Scientist: The target is the antitoxin RelB, an RHH-type rel operon repressor from Ectothiorhodospiraceae: MTKQTAVRIPDETYQRLQTLAARTGRTVTYYIREAIEEHLEDLEDIYLAEQTLERLRRGEERTYTLDEVERDLGLAD

The starting minibinder is: MKRLMRIARRLLRKLVKKGKLTVEEARNVEADAAYLVKEVDDELRAEGASEEEYAVAEEELAVVIKRLIRRAMERHRRRNQ

Computed backbone of the complex, before any changes:
């Protein structure tokens, strides 16, 4: 249920991973996985946000005022 | 664009106070919003955009920020089941 892939990373980056693993008693693999999982959500958020901007600019979705947005989020008091 | 970010920060503070996001989650959303706002603002300045073009971009960015916030709230809810 897991996939294996190979990537090349700079020697300095790999050494930082080795140092962290040694200091904490975890594996380099553990920290590589942690870094990917932690950051992937941010990457996905930006990608989807850019896709939304493109659709809005093409007129494929309507815009909302800031007051409407606050209301939709349930924060208008 | 300064107004947009001010409102976004206020909304994020309210969500943290209500327990809908952690402080760290709110900071992540703010960083993403700031990045996108800066990219659009830089683009508009480079093009010499009109006041009306800035207003449209602000409305578009409001939708984008709303969706960033909603995604963060959904992740928060799933993590705290």
């Amino acid at each position: 249920m897991t996939k294996q892939t190979a990537v090349r990373i700079p020697d300095e980056t790999y050494q930082r991973l080795q140092t962290l693993a040694a200091r904490t008693g975890r594996t380099v693999t553990y920290y590589i996985r942690e870094a990917i999982e932690e950051h992937l959500e941010d990457l996905e958020d930006i990608y989807l946000a850019e896709q939304t901007l493109e659709r809005l600019r093409r007129g494929e979705e309507r815009t909302y005022t800031l007051d409407e947005v606050e209301r939709d989020l349930g924060l208008a008091d | 664009m300064k107004r947009l970010m001010r409102i976004a920060r206020r909304l994020l503070r309210k969500l943290v106070k209500k327990g809908k996001l952690t402080v760290e989650e709110a900071r992540n959303v703010e960083a993403d919003a700031a990045y996108l706002v800066k990219e659009v603002d830089d683009e508009l300045r480079a093009e010499g955009a009109s006041e009306e073009e800035y207003a449209v971009a602000e409305e578009e960015l409001a939708v984008v920020i709303k969706r960033l916030i909603r995604r963060a709230m959904e992740r928060h809810r799933r993590r705290n089941q």

All structures and binding outcomes here are computed predictions, not measurements. How does the first trial, Arg67Met in the binder's helix 3, fare?

Colleague: It outperforms the start in silico and becomes the baseline. Arginine hydrogen-bonds to target Thr52 and pairs with Glu61, but sits near the positive Arg55. Methionine instead rests against target Leu48 and Ala49, so nonpolar packing without repulsion seems worth more than those polar links.

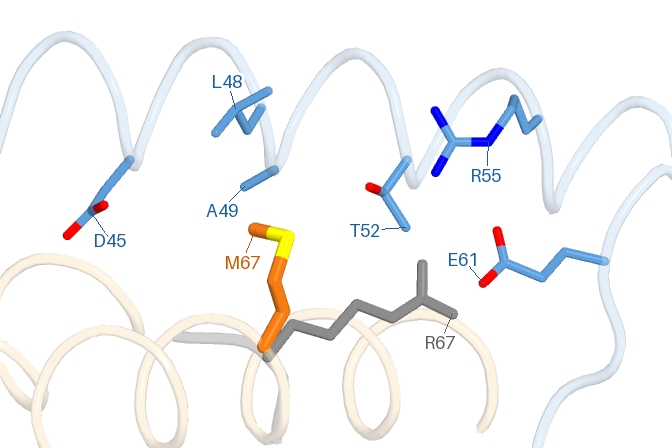
Arg67Met near target Leu48, Ala49, Thr52, Arg55 and Glu61, with the old side chain gray, the new one orange and target residues blue. These views use one predicted model apiece and draw its polar contacts as dashes; some don't hold up in repeat predictions, and the text doesn't count them.

Scientist: What about Glu43Lys + Glu59Thr, in helices 2 and 3?

Colleague: The pair underperforms in silico and is dropped. Lys43 turns a salt bridge with target Arg57 into a meeting of positive charges. Thr59 still touches target Thr63 but loses the hydrogen bond to it. Either change could be responsible.

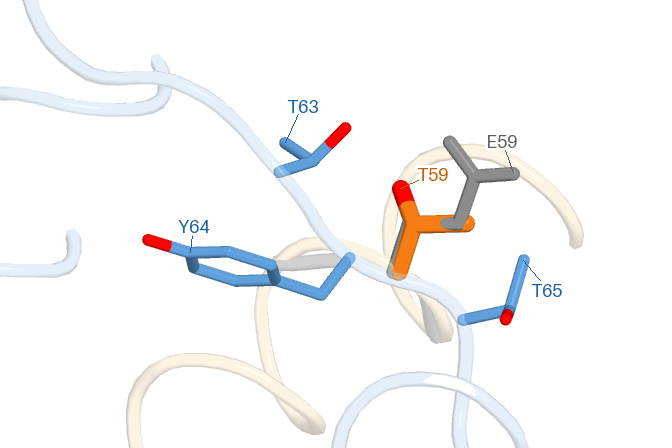
Glu59Thr beside target Thr63, Tyr64 and Thr65.

Scientist: And Arg70Ile in helix 3?

Colleague: Predicted binding is about the same, so the baseline stays. Arginine only grazes target Leu73, and isoleucine finds no lasting partner, suggesting there is little to lose here.

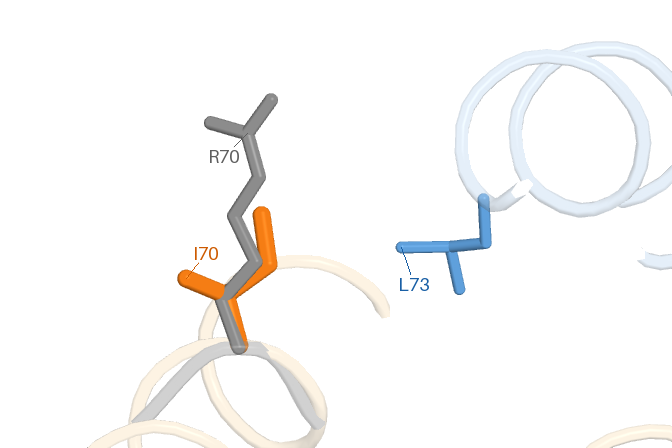
Arg70Ile near target Leu73.

Scientist: What does Tyr35Arg do in helix 2?

Colleague: It is predicted to destabilize the complex, so tyrosine stays. The ring lies against target Ile46, which arginine hardly reaches, and neighboring binder Leu36 loses contact with target Ala49. This nonpolar patch probably suits a broad ring better than a flexible, charged chain.

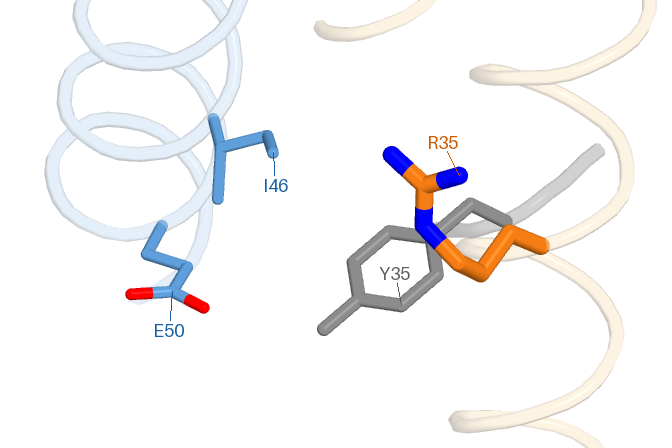
Tyr35Arg beside target Ile46 and Glu50.

Scientist: How about Val63Lys + Ile65Asn in helix 3?

Colleague: That is a far poorer predicted binder, and it is set aside. Val63 nestles among target Leu56, Thr63 and Tyr64, while Ile65 has no consistent target contact. The variant cannot be placed reliably, so its contacts are unknown. Lysine may bring too much length and charge into a snug site, or asparagine may weaken the binder's helix.

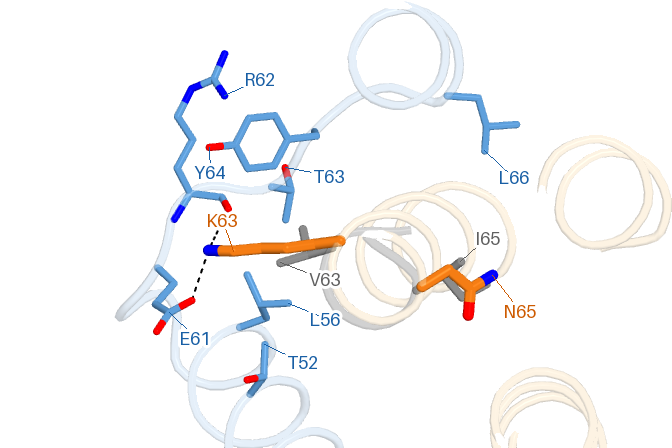
Val63Lys + Ile65Asn with target residues including Leu56, Thr63, Tyr64 and Leu66.

Scientist: And Val63Thr?

Colleague: This mutation is predicted to stabilize the complex and joins the baseline. Threonine has nearly valine's shape and keeps the same packing partners, while adding a hydrogen bond to the backbone of target Tyr64. That bond plausibly explains the gain, though contacts also shift elsewhere.

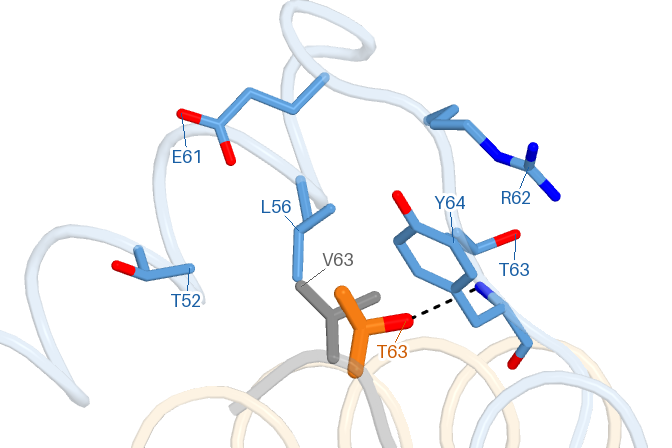
Val63Thr among target Leu56, Thr63 and Tyr64.

Scientist: What comes of Asp32Lys + Ala62Leu, in helices 2 and 3?

Colleague: A better predicted binder, so both carry forward. Asp32 sits near the like-charged target Asp45, whereas lysine forms salt bridges with Asp42 and Asp45 and still touches Ile46. Leu62 keeps alanine's contact with target Leu66 and also reaches Val69. Binder Asn28 gains a hydrogen bond to target Asp42 as well. Charge matching and fuller packing may both help, but this trial cannot separate them.

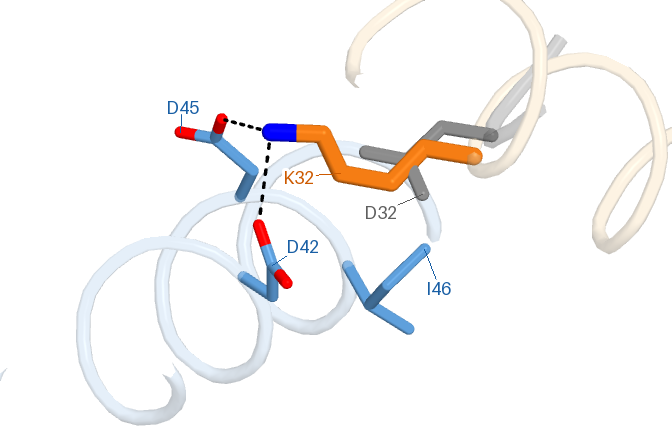
Asp32Lys beside target Asp42, Asp45 and Ile46.

Scientist: How does Glu39Asn in helix 2 compare?

Colleague: It comes out about level in silico and is not kept. Asparagine removes a negative charge near target Glu50 but makes no stable contact of its own. That repulsion apparently costs little.

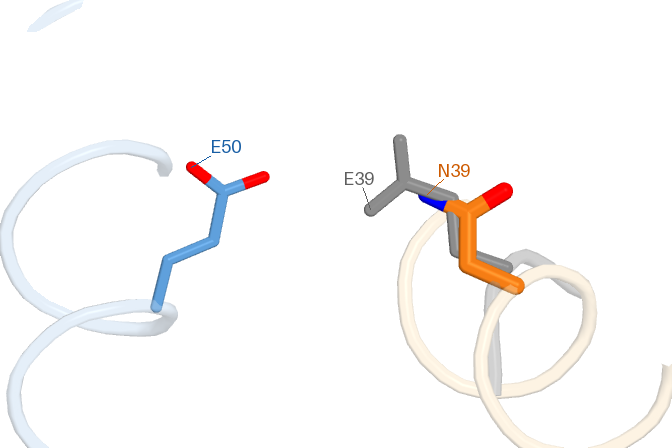
Glu39Asn near target Glu50.

Scientist: And Arg75Ser in helix 3?

Colleague: Predicted stability hardly moves, and arginine stays. Its salt bridges to target Glu41 and Asp45 give way to a serine hydrogen bond with Glu41. Binder Arg71 gains packing against target Asp45, which may help compensate.

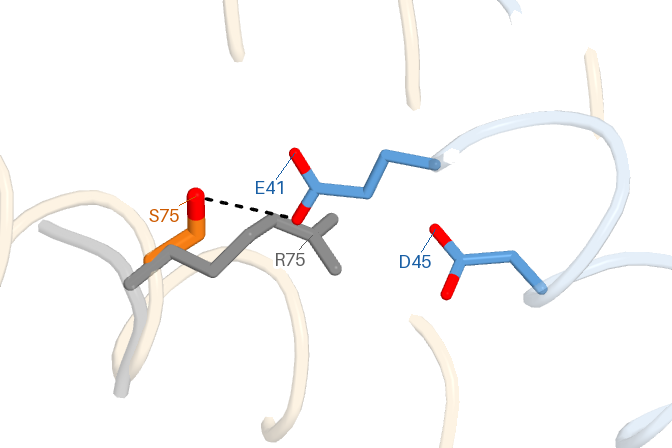
Arg75Ser near target Glu41 and Asp45.

Scientist: What happens with Lys14Met + Val64Trp, in helices 1 and 3?

Colleague: They underperform the baseline by a wide margin in silico and are discarded. Met14 still touches target Leu75 but loses lysine's salt bridge to Glu70. Val64 fits against target Ala49, Thr52 and Leu53; tryptophan loses Thr52, and binder Tyr35 comes off target Ile46. The bulky ring may wedge the helices apart, although the lost bridge could matter too.

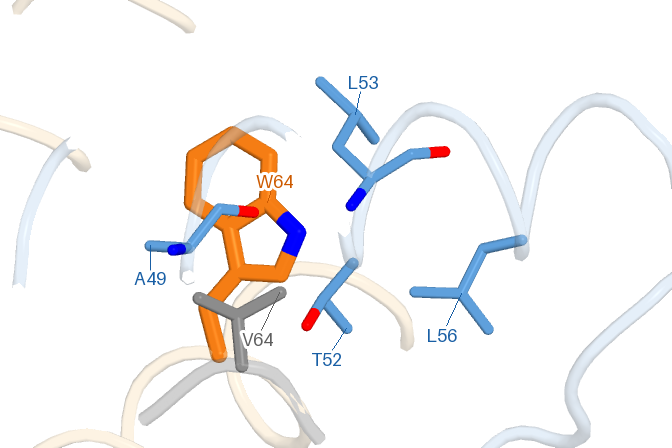
Val64Trp against target Ala49, Thr52, Leu53 and Leu56.

Scientist: What about Leu15Ala + Glu24Arg, in helices 1 and 2?

Colleague: Together they are predicted to stabilize the complex, giving a new baseline. Ala15 preserves leucine's contact with target Leu75. Arg24 makes a salt bridge with target Glu38, where glutamate has no regular partner, and binder Met73 now settles against target Leu73 and Leu75. The new charge pair is a plausible cause, but neither mutation is tested alone.

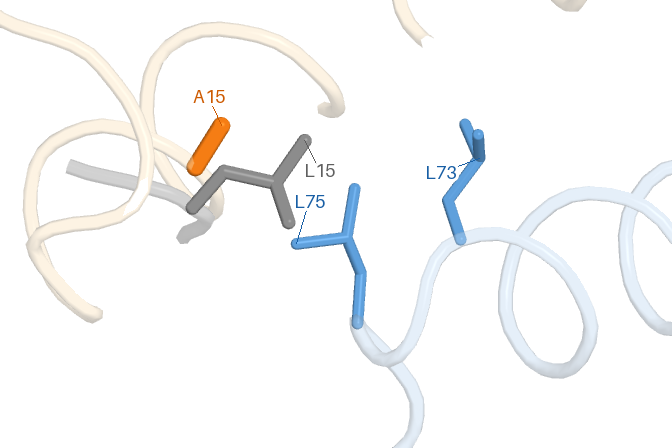
Leu15Ala beside target Leu73 and Leu75.

Scientist: And Leu11Val + Lys66Trp, in helices 1 and 3?

Colleague: This is a poorer predicted binder, so neither is kept. Leu11 lies against target Leu66, Val69, Glu70 and Leu75, a surface the shorter valine only skims. Trp66 retains lysine's packing partners but trades the salt bridge with target Asp72 for a hydrogen bond. Looser packing, weaker charge attraction or both could explain the decline.

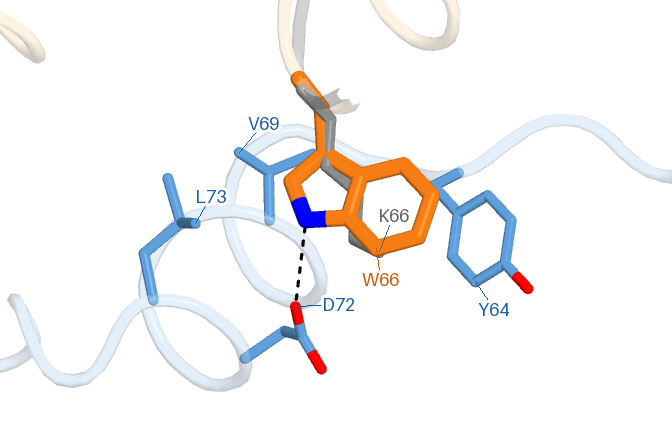
Lys66Trp among target Tyr64, Val69, Asp72 and Leu73.

Scientist: How does Lys18Val + Thr63Asp fare, in those same helices?

Colleague: It underperforms in silico, and the baseline holds. Val18 gives up most of lysine's contact with target Leu75. Asp63 loses the hydrogen bond to the target's Tyr64 backbone and puts negative charge near its Glu61. That fits a preference for small, neutral residues at binder position 63, though both charged replacements come with another mutation.

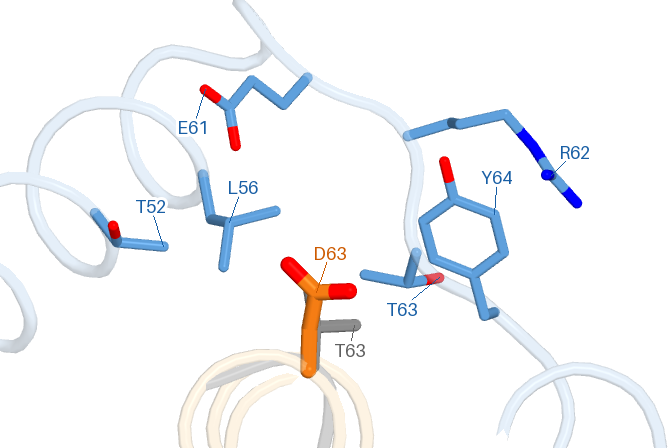
Thr63Asp near target Leu56, Glu61 and Tyr64.

Scientist: What does Arg10Glu do in helix 1?

Colleague: It leaves predicted binding about unchanged and is not adopted. The salt bridge with target Glu70 disappears with no contact replacing it, so that bridge looks dispensable.

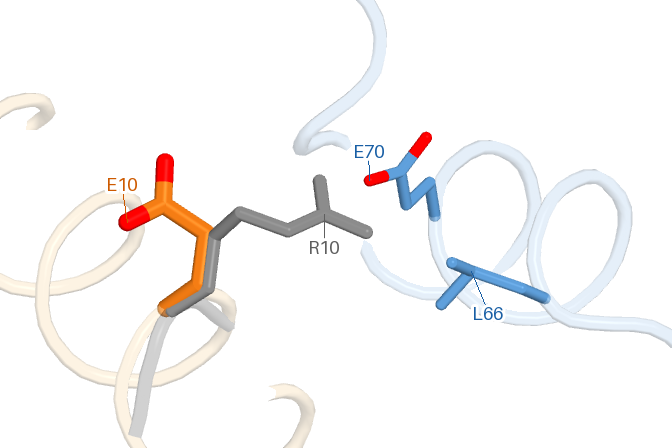
Arg10Glu near target Leu66 and Glu70.

Scientist: And Arg10Tyr?

Colleague: It roughly ties the baseline in silico, so arginine remains. Tyrosine leans on target Glu70 and hydrogen-bonds to it in place of the salt bridge, apparently an even exchange.

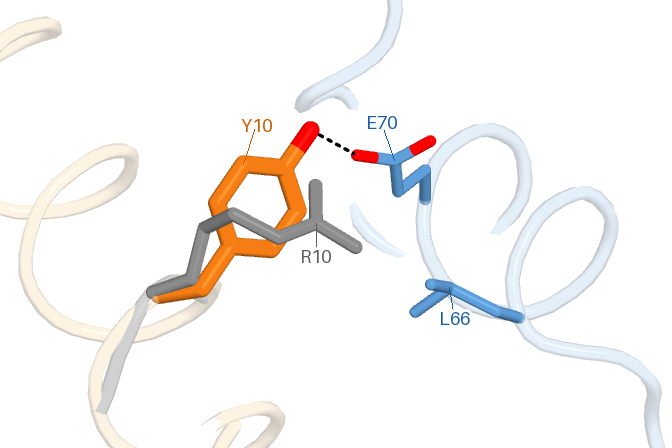
Arg10Tyr near target Leu66 and Glu70.

Scientist: What about Lys20Phe, in the loop after helix 1?

Colleague: It is a comparable predicted binder and is not carried forward. Lysine brushes target Leu73, Gly74 and Leu75, while phenylalanine sits against Leu75. The contacts do not explain why that packing brings no gain.

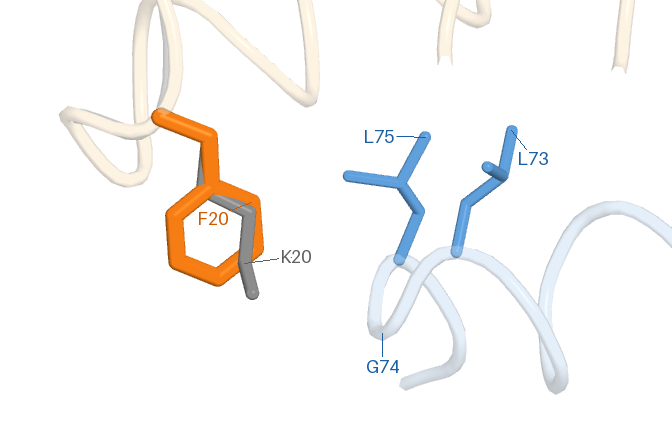
Lys20Phe beside target Leu73, Gly74 and Leu75.

Scientist: And Arg10Val?

Colleague: There is no clear predicted change, so the baseline stands. Valine loses the bridge to target Glu70 and holds no other contact. Binder Lys14 also pairs with that glutamate, which may be why position 10 tolerates such different side chains.

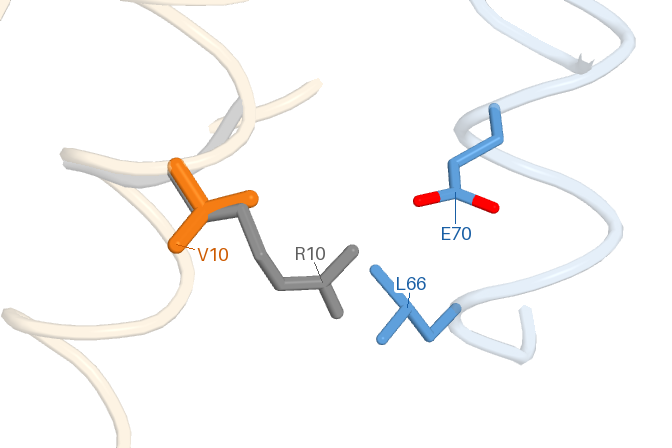
Arg10Val near target Leu66 and Glu70.

Scientist: Which design is best overall?

Colleague: The one carrying Leu15Ala + Glu24Arg + Asp32Lys + Ala62Leu + Val63Thr + Arg67Met. It is a far better predicted binder than the start, with a confidently modelled interface. Its sequence is: MKRLMRIARRLLRKAVKKGKLTVREARNVEAKAAYLVKEVDDELRAEGASEEEYAVAEEELLTVIKMLIRRAMERHRRRNQ

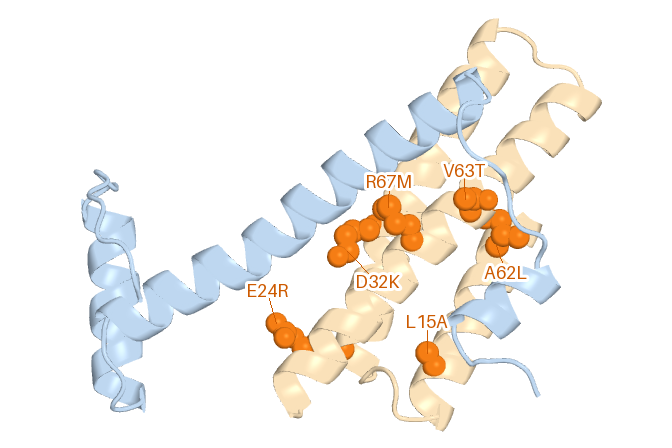
The whole final complex, with the target pale blue, the binder pale orange and side chains that differ from the start as orange spheres.

Scientist: So what does this target want from a binder?

Colleague: The predictions favor a closely fitted, largely nonpolar center. On binder helix 3, that means leucine at 62, compact valine at 64 and methionine at 67, with a small, neutral threonine at 63 bonding to the target backbone. Binder Leu11 and Tyr35 extend this packing from the other helices.

Around it, they favor complementary charges: binder Arg24 and Lys32 facing target Glu38, Asp42 and Asp45, binder Lys14 and Lys66 facing target Glu70 and Asp72, and binder Glu43 facing target Arg57. Binder positions 10, 20, 39, 70 and 75 tolerate the replacements tried.

They argue against arginine at binder position 35 and, less certainly because the mutations come in pairs, against charge at 63, bulk at 64, a shorter side chain at 11 and positive charge at 43.